Q: The target is a Clp R domain-containing protein from Streptosporangiaceae.
Target sequence: MLRGLIRRRKVLHRPLERLLTDRARKALEAAGREARILGDDHPTSRHLLAGLARRDDSVAVMVLTRLGVDAGRTRIRAPEADLRSIVGQARLQAAGLGHAYIGTEHLLLGLIRQEGPQALGVGLEETRTQVVAVLHGR
The binder is an antibody Fv, with residues numbered sequentially along each chain.
Starting sequences: VH: QVQLVQSGAEVKKPGASVKVSCKASGYDFTFNKIGWFRQAPGQGLEWIGDIDPDDGETNYNEIFKGKATMTADTSTNTAYMELSSLRSEDTAVYYCSRRTAGFAFDYWGQGTLVTVSS VL: DIQMTQRPDSLSASVGDRVTMSCKSSQSLYKSQFKMNFLTWYQQKPGQPPKLLIYWASTRQSGVPDRFSGSGSGTDFTFTISSLQPEDIATYYCQNSYKSPRTFGQGTKVEIK

Predicted complex (target, then binder):
Amino acid sequence: MLRGLIRRRKVLHRPLERLLTDRARKALEAAGREARILGDDHPTSRHLLAGLARRDDSVAVMVLTRLGVDAGRTRIRAPEADLRSIVGQARLQAAGLGHAYIGTEHLLLGLIRQEGPQALGVGLEETRTQVVAVLHGR
Amino acid sequence: QVQLVQSGAEVKKPGASVKVSCKASGYDFTFNKIGWFRQAPGQGLEWIGDIDPDDGETNYNEIFKGKATMTADTSTNTAYMELSSLRSEDTAVYYCSRRTAGFAFDYWGQGTLVTVSS
Amino acid sequence: DIQMTQRPDSLSASVGDRVTMSCKSSQSLYKSQFKMNFLTWYQQKPGQPPKLLIYWASTRQSGVPDRFSGSGSGTDFTFTISSLQPEDIATYYCQNSYKSPRTFGQGTKVEIK
């Protein structure tokens, strides 16, 4: 309990750059690069999904694969959720799990929260269950 | 349907170069890395390398550095692999494939036979 | 480099038989962060490209029949066909998915008696 409260406080209040795992940071950087290359005004859920998909030894990709989701064949429809709102939700998802960091799994949960279940064909709760399963080696 | 379609067979003389193409369809090309593989007649598979089609980043098997050059063109959804300074032992079928979870390769091109003979 | 050794080089079995083959790596393929083994199995029929069957040692690719399965951990892995079918005539390869370079076993050729 005390450790969970400390982790929740850390992830809710610390600067993002101190919370990101290496793979999560790389996924966000890739999303930003893709938006610039495509000439888009700002990075969105589609750009993040591309960045996550290329981290193919990440928790996010493991979860998507276990759920039967092919990220390159999913449909995210306009208006696409803004990356900043997804990151904000990722922080809340990490807090809800009692985690003191933001990994690719939390970015995925944030993406699904902001886009809804139709974007990837999977809901938030079933995805969260798979995140927990992967993290515990199940 | 995810599909990778490769360019046709090539016959080359020693010392020449060849460029094999791999056109992807049925998915967003920038979402997955593309791997290249070699299979000599009657032999097993060798991994040549991977390319990230989004930023062009490559990772080569050391034994193919200087031999193989991988590129990608997102405007045509096509990956390329060029082999230089061909020798008779480069005679093989060359495959492209889409990389997926666990560094596995889930969709494969039909293969391109490159024959190097004098 | 991680060397992958498959046994046997070839086997012959009747339709309906259980078929097993092994793949041994020179180094552990287990990643403790994920508690998973990064080992992949492919099927290759003559004149065709490889087809992905199993990844993460035991996870079946979508659309792959239930008769195909993988097991094992660390350096020792087993691939099983629970009831051999005529269309399963092929060479089966294991692949190191743990680190570069992505090395393959030499293959196990499966034939029908």
Structures and binding effects here are all computed from models, and no experiment has tested them. The first design pairs F to H at position 31 of VH, in CDR-H1, with Y to F at position 55 of VL, in the framework. What happens?

A: The predicted effect is strongly negative, so the starting design remains the best design so far. VH F31 lies against target L49, A50, A53, A71 and G72, while VL Y55 packs against target T65. With both mutations, the model settles on no reliable placement for either residue. Histidine is more polar than phenylalanine, which probably suits this largely nonpolar patch less well, but the pair can't be separated.

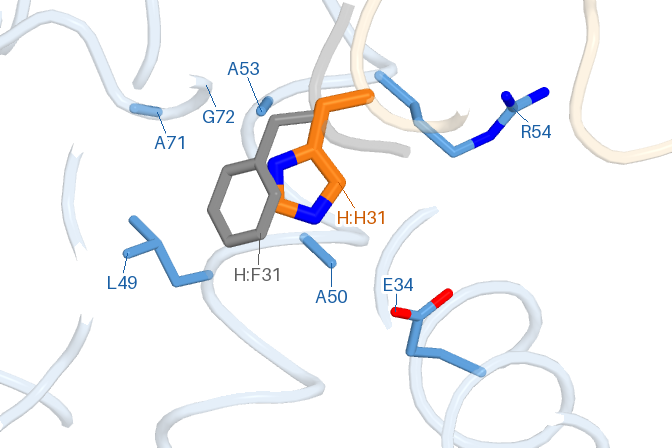
VH F31 (gray) and its replacement H31 (orange), with target residues including L49, A50, A53 and G72 in blue. Each close-up shows one of several predicted models, with close polar atoms joined by dashes; the discussion ignores those that don't recur across predictions.

Q: Starting again from the best design so far, take D to E at position 54 of VH, in CDR-H2, together with M to Q at position 36 of VL, in CDR-L1.

A: Here the predicted effect is positive, and both mutations are carried forward. VH D54 forms a salt bridge with target R54 but also sits near the like-charged target E34. E54 keeps the bridge to R54 and adds one to target R33. VL Q36 still rests on target M62, as M36 did, and the neighboring VL F34 gains contact with target R23. Glutamate's longer acidic side chain may serve the two arginines better, though VL M36Q could also contribute.

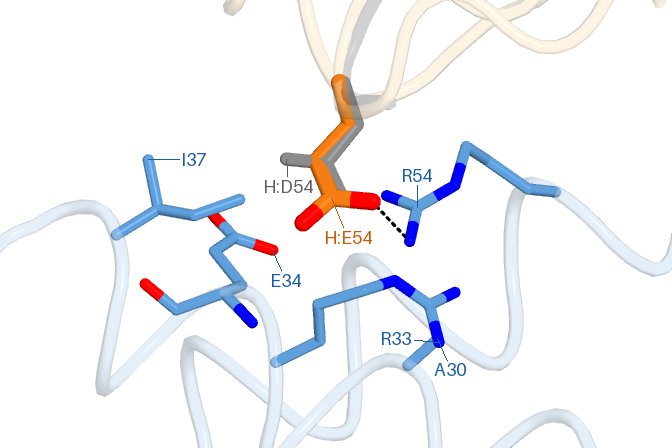
VH position 54 changing from D to E, with target residues including R33, E34 and R54.

Q: Next comes a single mutation at a position already tried: F to I at position 31 of VH.

A: The prediction is again positive, and I31 joins the best design so far. Isoleucine gives up the contacts with target L49 and A71 but keeps A50, A53 and G72, and adds R54. Nearby, VH T30 gains a hydrogen bond to target R54. There are losses too: the VH D52 salt bridge with R54, a backbone hydrogen bond from VH G102 to target D56, and the contact between VL F34 and target R23. A likely reason for the net gain is that a smaller side chain, still fully nonpolar, suits the small alanines here.

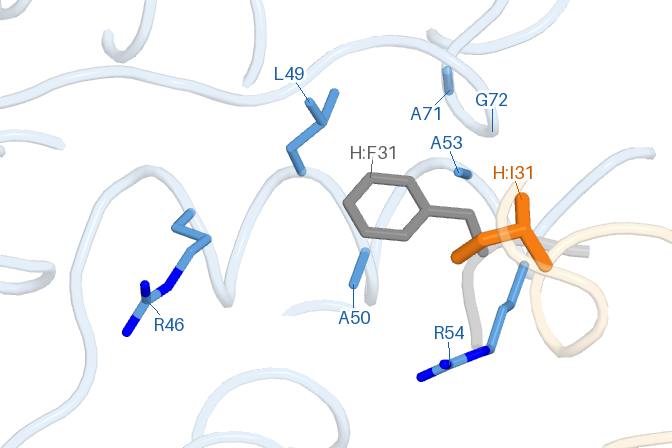
VH position 31 changing from F to I, with target residues including A50, A53, R54 and G72.

Q: Now two lysines in VH: G to K at position 26, in CDR-H1, and R to K at position 99, in CDR-H3.

A: This design has a strongly negative predicted effect, and neither mutation is kept. The contacts explain little of it. K99 preserves the salt bridge that R99 makes with target D56, and position 26 only grazes target R73 before and after. VH D28 even gains packing on target G72, while I31 loses its contact with target R54. One possible factor is that K26 brings a positive charge near the positive R73, but the two mutations aren't tested apart.

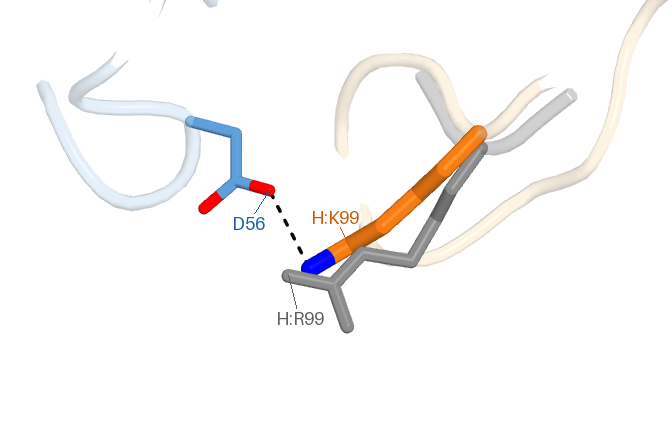
VH position 99 changing from R to K, with target residue D56.

Q: What about N to D at position 32 of VH, in CDR-H1, with A to V at position 101 of VH, in CDR-H3?

A: The predicted effect is strongly negative, leaving the best design so far unchanged. N32 makes only a slight contact with target G72, while A101 packs against target T65. In the new design neither residue can be placed with confidence. Valine is bulkier than alanine and may crowd its contact, and aspartate adds a negative charge. Which of these matters more is unresolved.

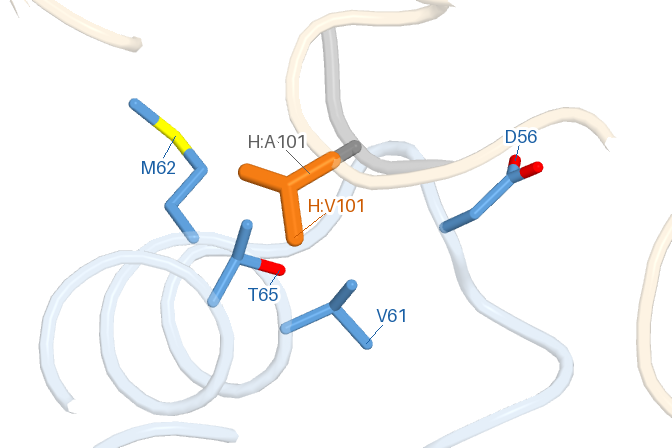
VH position 101 changing from A to V, the variant laid onto the earlier design's pose, with target residues D56, V61, M62 and T65.

Q: Consider T to W at position 30 of VH, in CDR-H1, on its own.

A: It is predicted to be negative, though not drastically so, and T30 stays. Threonine hydrogen-bonds to target R54 through both its backbone and its side chain. Tryptophan keeps the backbone bond and packs on target E34, A50 and R54, while VH D52 regains its salt bridge with R54. In exchange, VH I31 loses its contacts with target R54 and G72. The large ring probably disturbs its neighbor, so more contact at position 30 doesn't mean a better predicted interface.

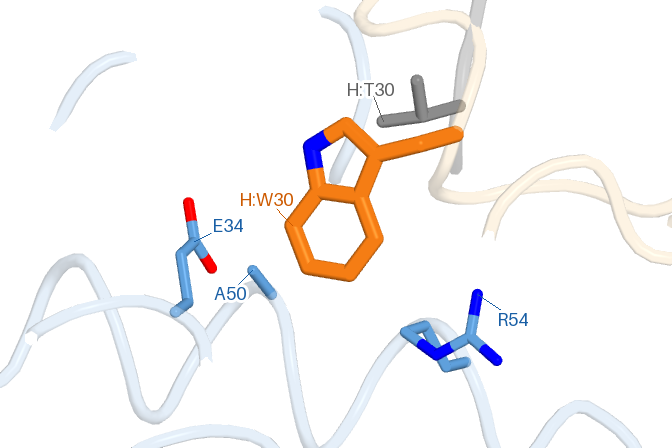
VH position 30 changing from T to W, with target residues E34, A50 and R54.

Q: The next pair is E to T at position 54 of VH, in CDR-H2, and G to A at position 102 of VH, in CDR-H3.

A: The effect is predicted to be strongly negative, so E54 and G102 remain. In the best design so far, E54 packs on target R54 and G102 lightly touches target D56. Neither replacement has a dependable modeled position. Threonine is shorter and uncharged, so it offers the arginine no opposite charge, a plausible cause. G102A may still share the blame.

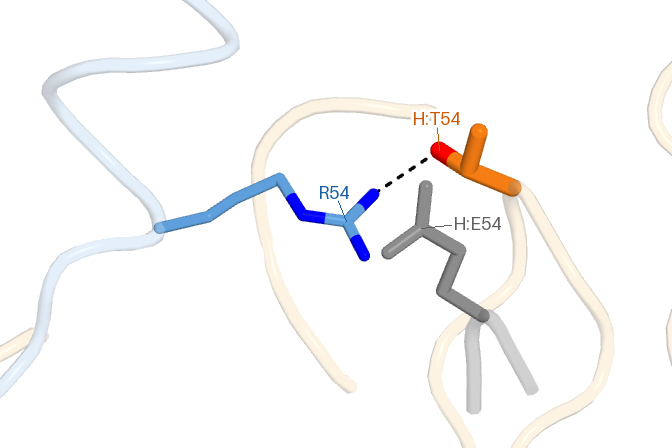
VH position 54 changing from E to T, with target residue R54.

Q: Then a lone charge-preserving swap: R to K at position 98 of VH, in CDR-H3.

A: Even so, the predicted effect is strongly negative, and R98 is retained. It forms a salt bridge with target D70, whereas the model gives K98 no trustworthy placement. Since this mutation stands alone, the loss belongs to it. Lysine has the same charge but a different, smaller charged group, so positive charge alone apparently isn't enough here.

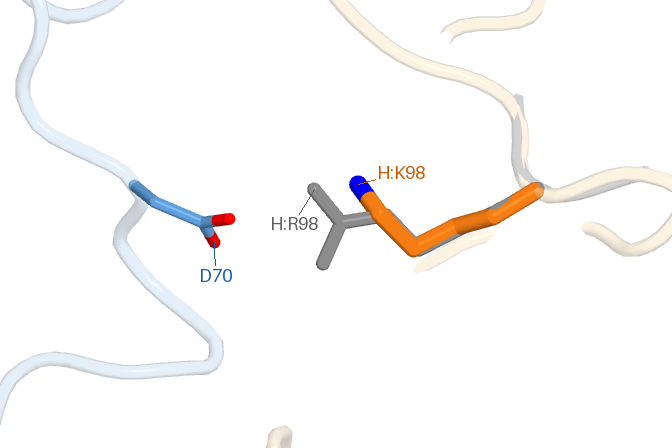
VH position 98 changing from R to K, the variant laid onto the earlier design's pose, with target residue D70.

Q: Turning to VL, what do F to M at position 34, in CDR-L1, and Y to D at position 55, in the framework, do together?

A: Their predicted effect is negative, and neither is adopted. M34 keeps F34's contacts with target D57, S58 and M62 and adds V59. D55, however, loses the packing of Y55 on target T65. VL W56 picks up T65, VL K31 forms a salt bridge with target D57, and VH F103 reaches target D56. Against that, VH T30 loses its hydrogen bond to target R54, and VH I31 loses A53 and R54. Replacing an aromatic ring with a small charged group at position 55 is a reasonable suspect, but not an isolated one.

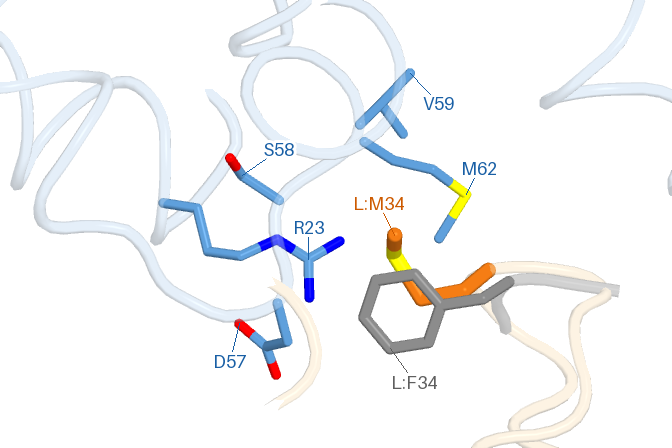
VL position 34 changing from F to M, with target residues including D57, S58, V59 and M62.

Q: Back in CDR-H3 of VH, try R to H at position 99 with Y to R at position 107.

A: The prediction is strongly negative, and the best design so far stands. R99 has a salt bridge with target D56, and Y107 just brushes target D70. Both new residues lack a reliable modeled position. Histidine is usually mostly uncharged at neutral pH, so it is a weaker partner for D56, which may explain part of the loss. The contribution of Y107R is unknown.

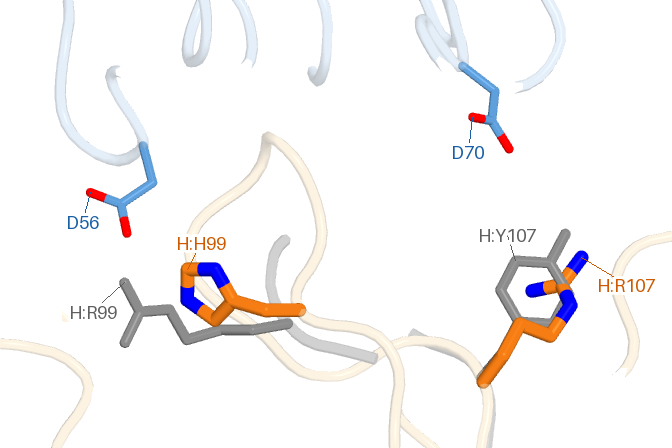
VH positions 99 (R to H) and 107 (Y to R), with target residues D56 and D70.

Q: Position 31 of VH returns, now I to F, alongside N to L at position 32 of VH.

A: The predicted effect is strongly negative, so I31 and N32 stay. I31 packs on target A50, A53, R54 and G72, with N32 lightly touching G72. No confident placement emerges for F31 or L32. The earlier single swap already favored isoleucine over phenylalanine, which fits this result, but the polar-to-nonpolar change at position 32 may add to the loss.

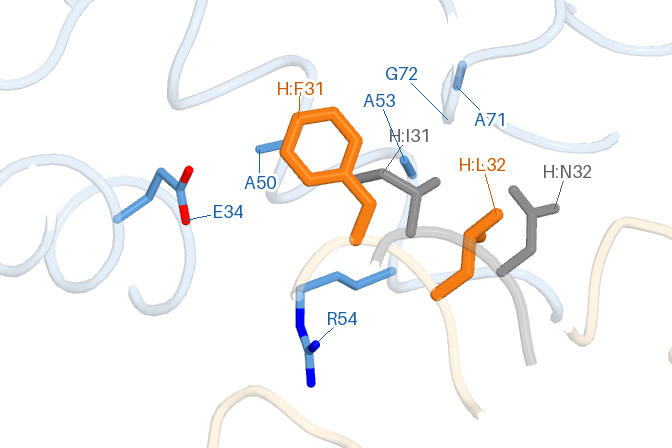
VH positions 31 (I to F) and 32 (N to L), with target residues including A50, A53, R54 and G72.

Q: How about I to L at position 31 of VH, combined with K to S at position 35 of VL, in CDR-L1?

A: Again the predicted effect is strongly negative, and both original residues are kept. L31 holds every target contact that I31 had, so the contacts show no fault there. The visible change is in VL: K35 hydrogen-bonds to the backbone of target L135 and packs on target H136 and G137, while S35 only skims that stretch. Serine's short side chain probably can't replace lysine's reach, though the leucine isn't cleared.

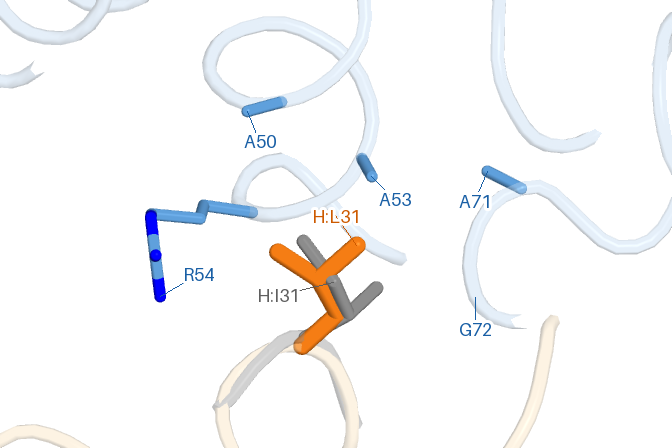
VH position 31 changing from I to L, with target residues including A50, A53, R54 and G72.

Q: Now two alanines in VH: G to A at position 26, in CDR-H1, and Y to A at position 107, in CDR-H3.

A: The predicted effect is about neutral, and the best design so far is not replaced. Position 26 barely meets target R73 with either residue, and Y107's faint contact with target D70 disappears. With so little contact at stake, a small change is unsurprising.

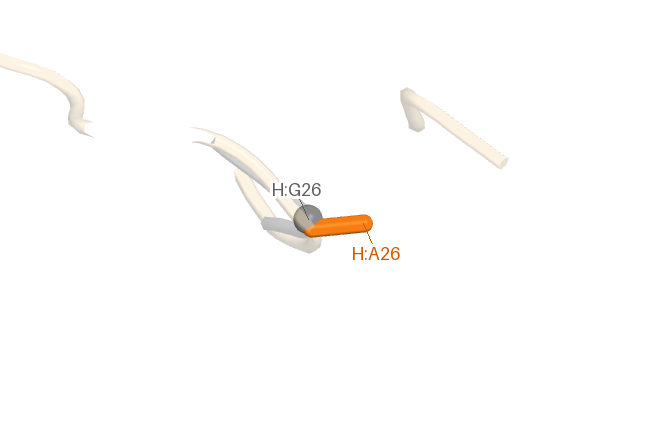
VH position 26 changing from G to A, with no target residue close enough to be drawn.

Q: What follows from R to Y at position 98 of VH, in CDR-H3, with F to I at position 34 of VL, in CDR-L1?

A: A strongly negative predicted effect, so neither is carried forward. R98 bridges to target D70, and VL F34 packs on target D57, S58 and M62; the replacements have no dependable modeled positions. Tyrosine lacks the positive charge to pair with D70, which agrees with the loss seen for lysine alone at that position. How much F34I adds can't be told.

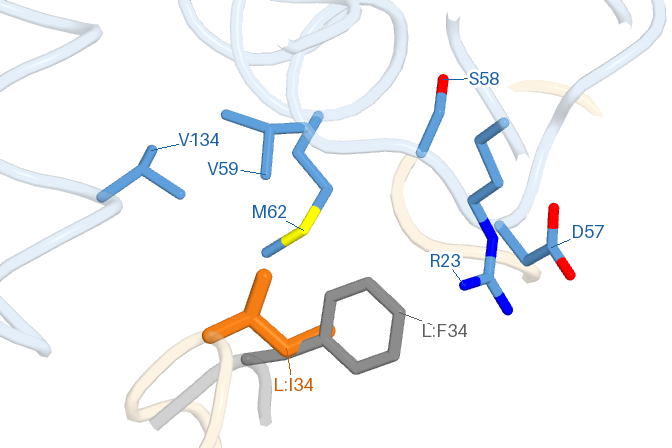
VL position 34 changing from F to I, the variant laid onto the earlier design's pose, with target residues including D57, S58 and M62.

Q: Take a single acidic swap, D to E at position 28 of VH, in CDR-H1.

A: The prediction is negative, and D28 remains. Both residues make the same backbone-to-backbone hydrogen bond with target G72, so the listed contacts don't explain the drop. Glutamate is longer with the same charge, and that extra length may simply fit less well.

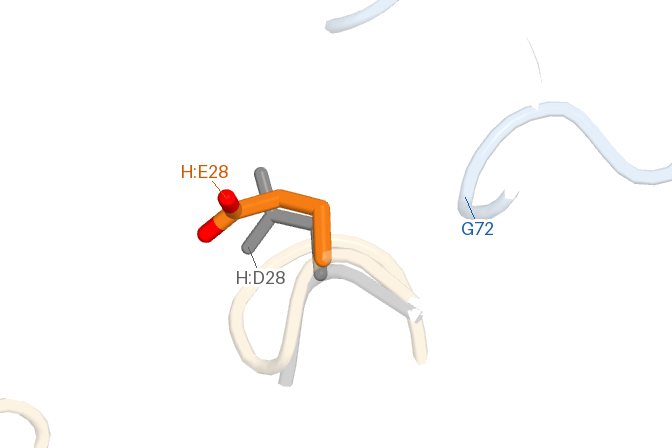
VH position 28 changing from D to E, with target residue G72.

Q: In VL, consider K to M at position 35, in CDR-L1, and T to E at position 59, in CDR-L2.

A: This pair has a strongly negative predicted effect and is dropped. K35 bonds to the backbone of target L135 and packs on H136 and G137, while T59 scarcely reaches target R66. Neither M35 nor E59 is placed reliably. Methionine has no polar group to replace lysine's hydrogen bond, a likely weakness, but E59 may also contribute.

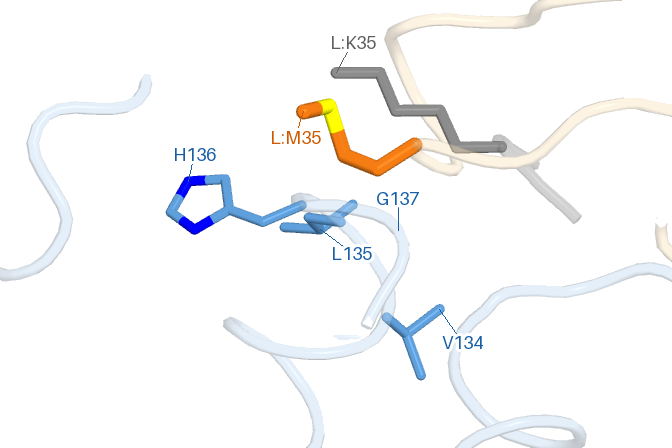
VL position 35 changing from K to M, with target residues V134, L135, H136 and G137.

Q: And T to D at position 59 of VL, with R to Y at position 102 of VL, in CDR-L3?

A: The predicted effect is positive, and both mutations enter the best design so far. T59 has only a slight contact with target R66, whereas D59 forms a salt bridge with it. Position 102 has no steady target contact before or after. The new pairing of opposite charges is the likelier source of the gain, although R102Y isn't tested alone.

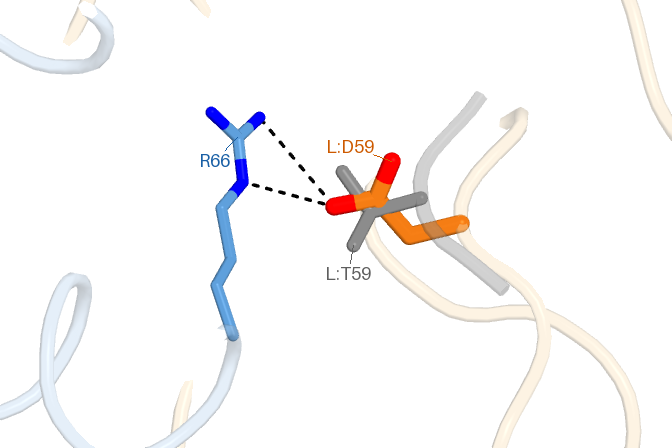
VL position 59 changing from T to D, with target residue R66.

Q: Which design is best overall, and what does this target want from a binder?

A: The best overall is the design just described, carrying D54E and F31I in VH and M36Q, T59D and R102Y in VL. Its predicted improvement over the start is large.
Final sequences: VH: QVQLVQSGAEVKKPGASVKVSCKASGYDFTINKIGWFRQAPGQGLEWIGDIDPEDGETNYNEIFKGKATMTADTSTNTAYMELSSLRSEDTAVYYCSRRTAGFAFDYWGQGTLVTVSS VL: DIQMTQRPDSLSASVGDRVTMSCKSSQSLYKSQFKQNFLTWYQQKPGQPPKLLIYWASDRQSGVPDRFSGSGSGTDFTFTISSLQPEDIATYYCQNSYKSPYTFGQGTKVEIK

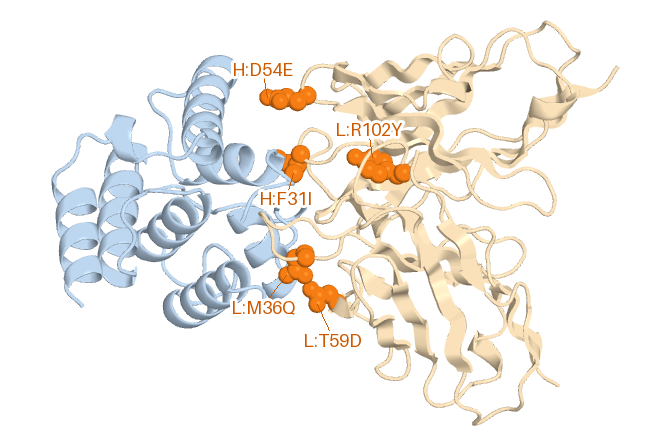
The whole final complex, with the target in pale blue, the binder in pale orange, and the side chains that differ from the start as orange spheres.

The predictions favor matching charges and keeping nonpolar contacts compact. At VH 31, beside target A50 and A53, isoleucine beats phenylalanine in a direct comparison; histidine and leucine appear only in losing pairs. At VH 54, an acid suits target R54, with glutamate favored over aspartate and threonine disfavored, all in paired designs.

In CDR-H3, VH R98 facing target D70 should stay arginine, since lysine alone is predicted to cost a great deal. R99 facing target D56 also looks worth keeping, though its replacements were always paired. VH T30 and D28 are best left alone: a bulky tryptophan or a longer acid lowers the prediction.

In VL, K35 appears valuable for its reach to target L135, H136 and G137, and both pairs that remove it fare badly. The aromatic residues F34 and Y55 are also safest kept, with the same caution about pairs. An aspartate at VL 59 can engage target R66; glutamate there was tried only alongside the loss of K35, so it remains an open question.

What to avoid, then, is losing a charged partner, adding bulk beside VH I31, or assuming that a similar residue, or one with more contacts, will do as well.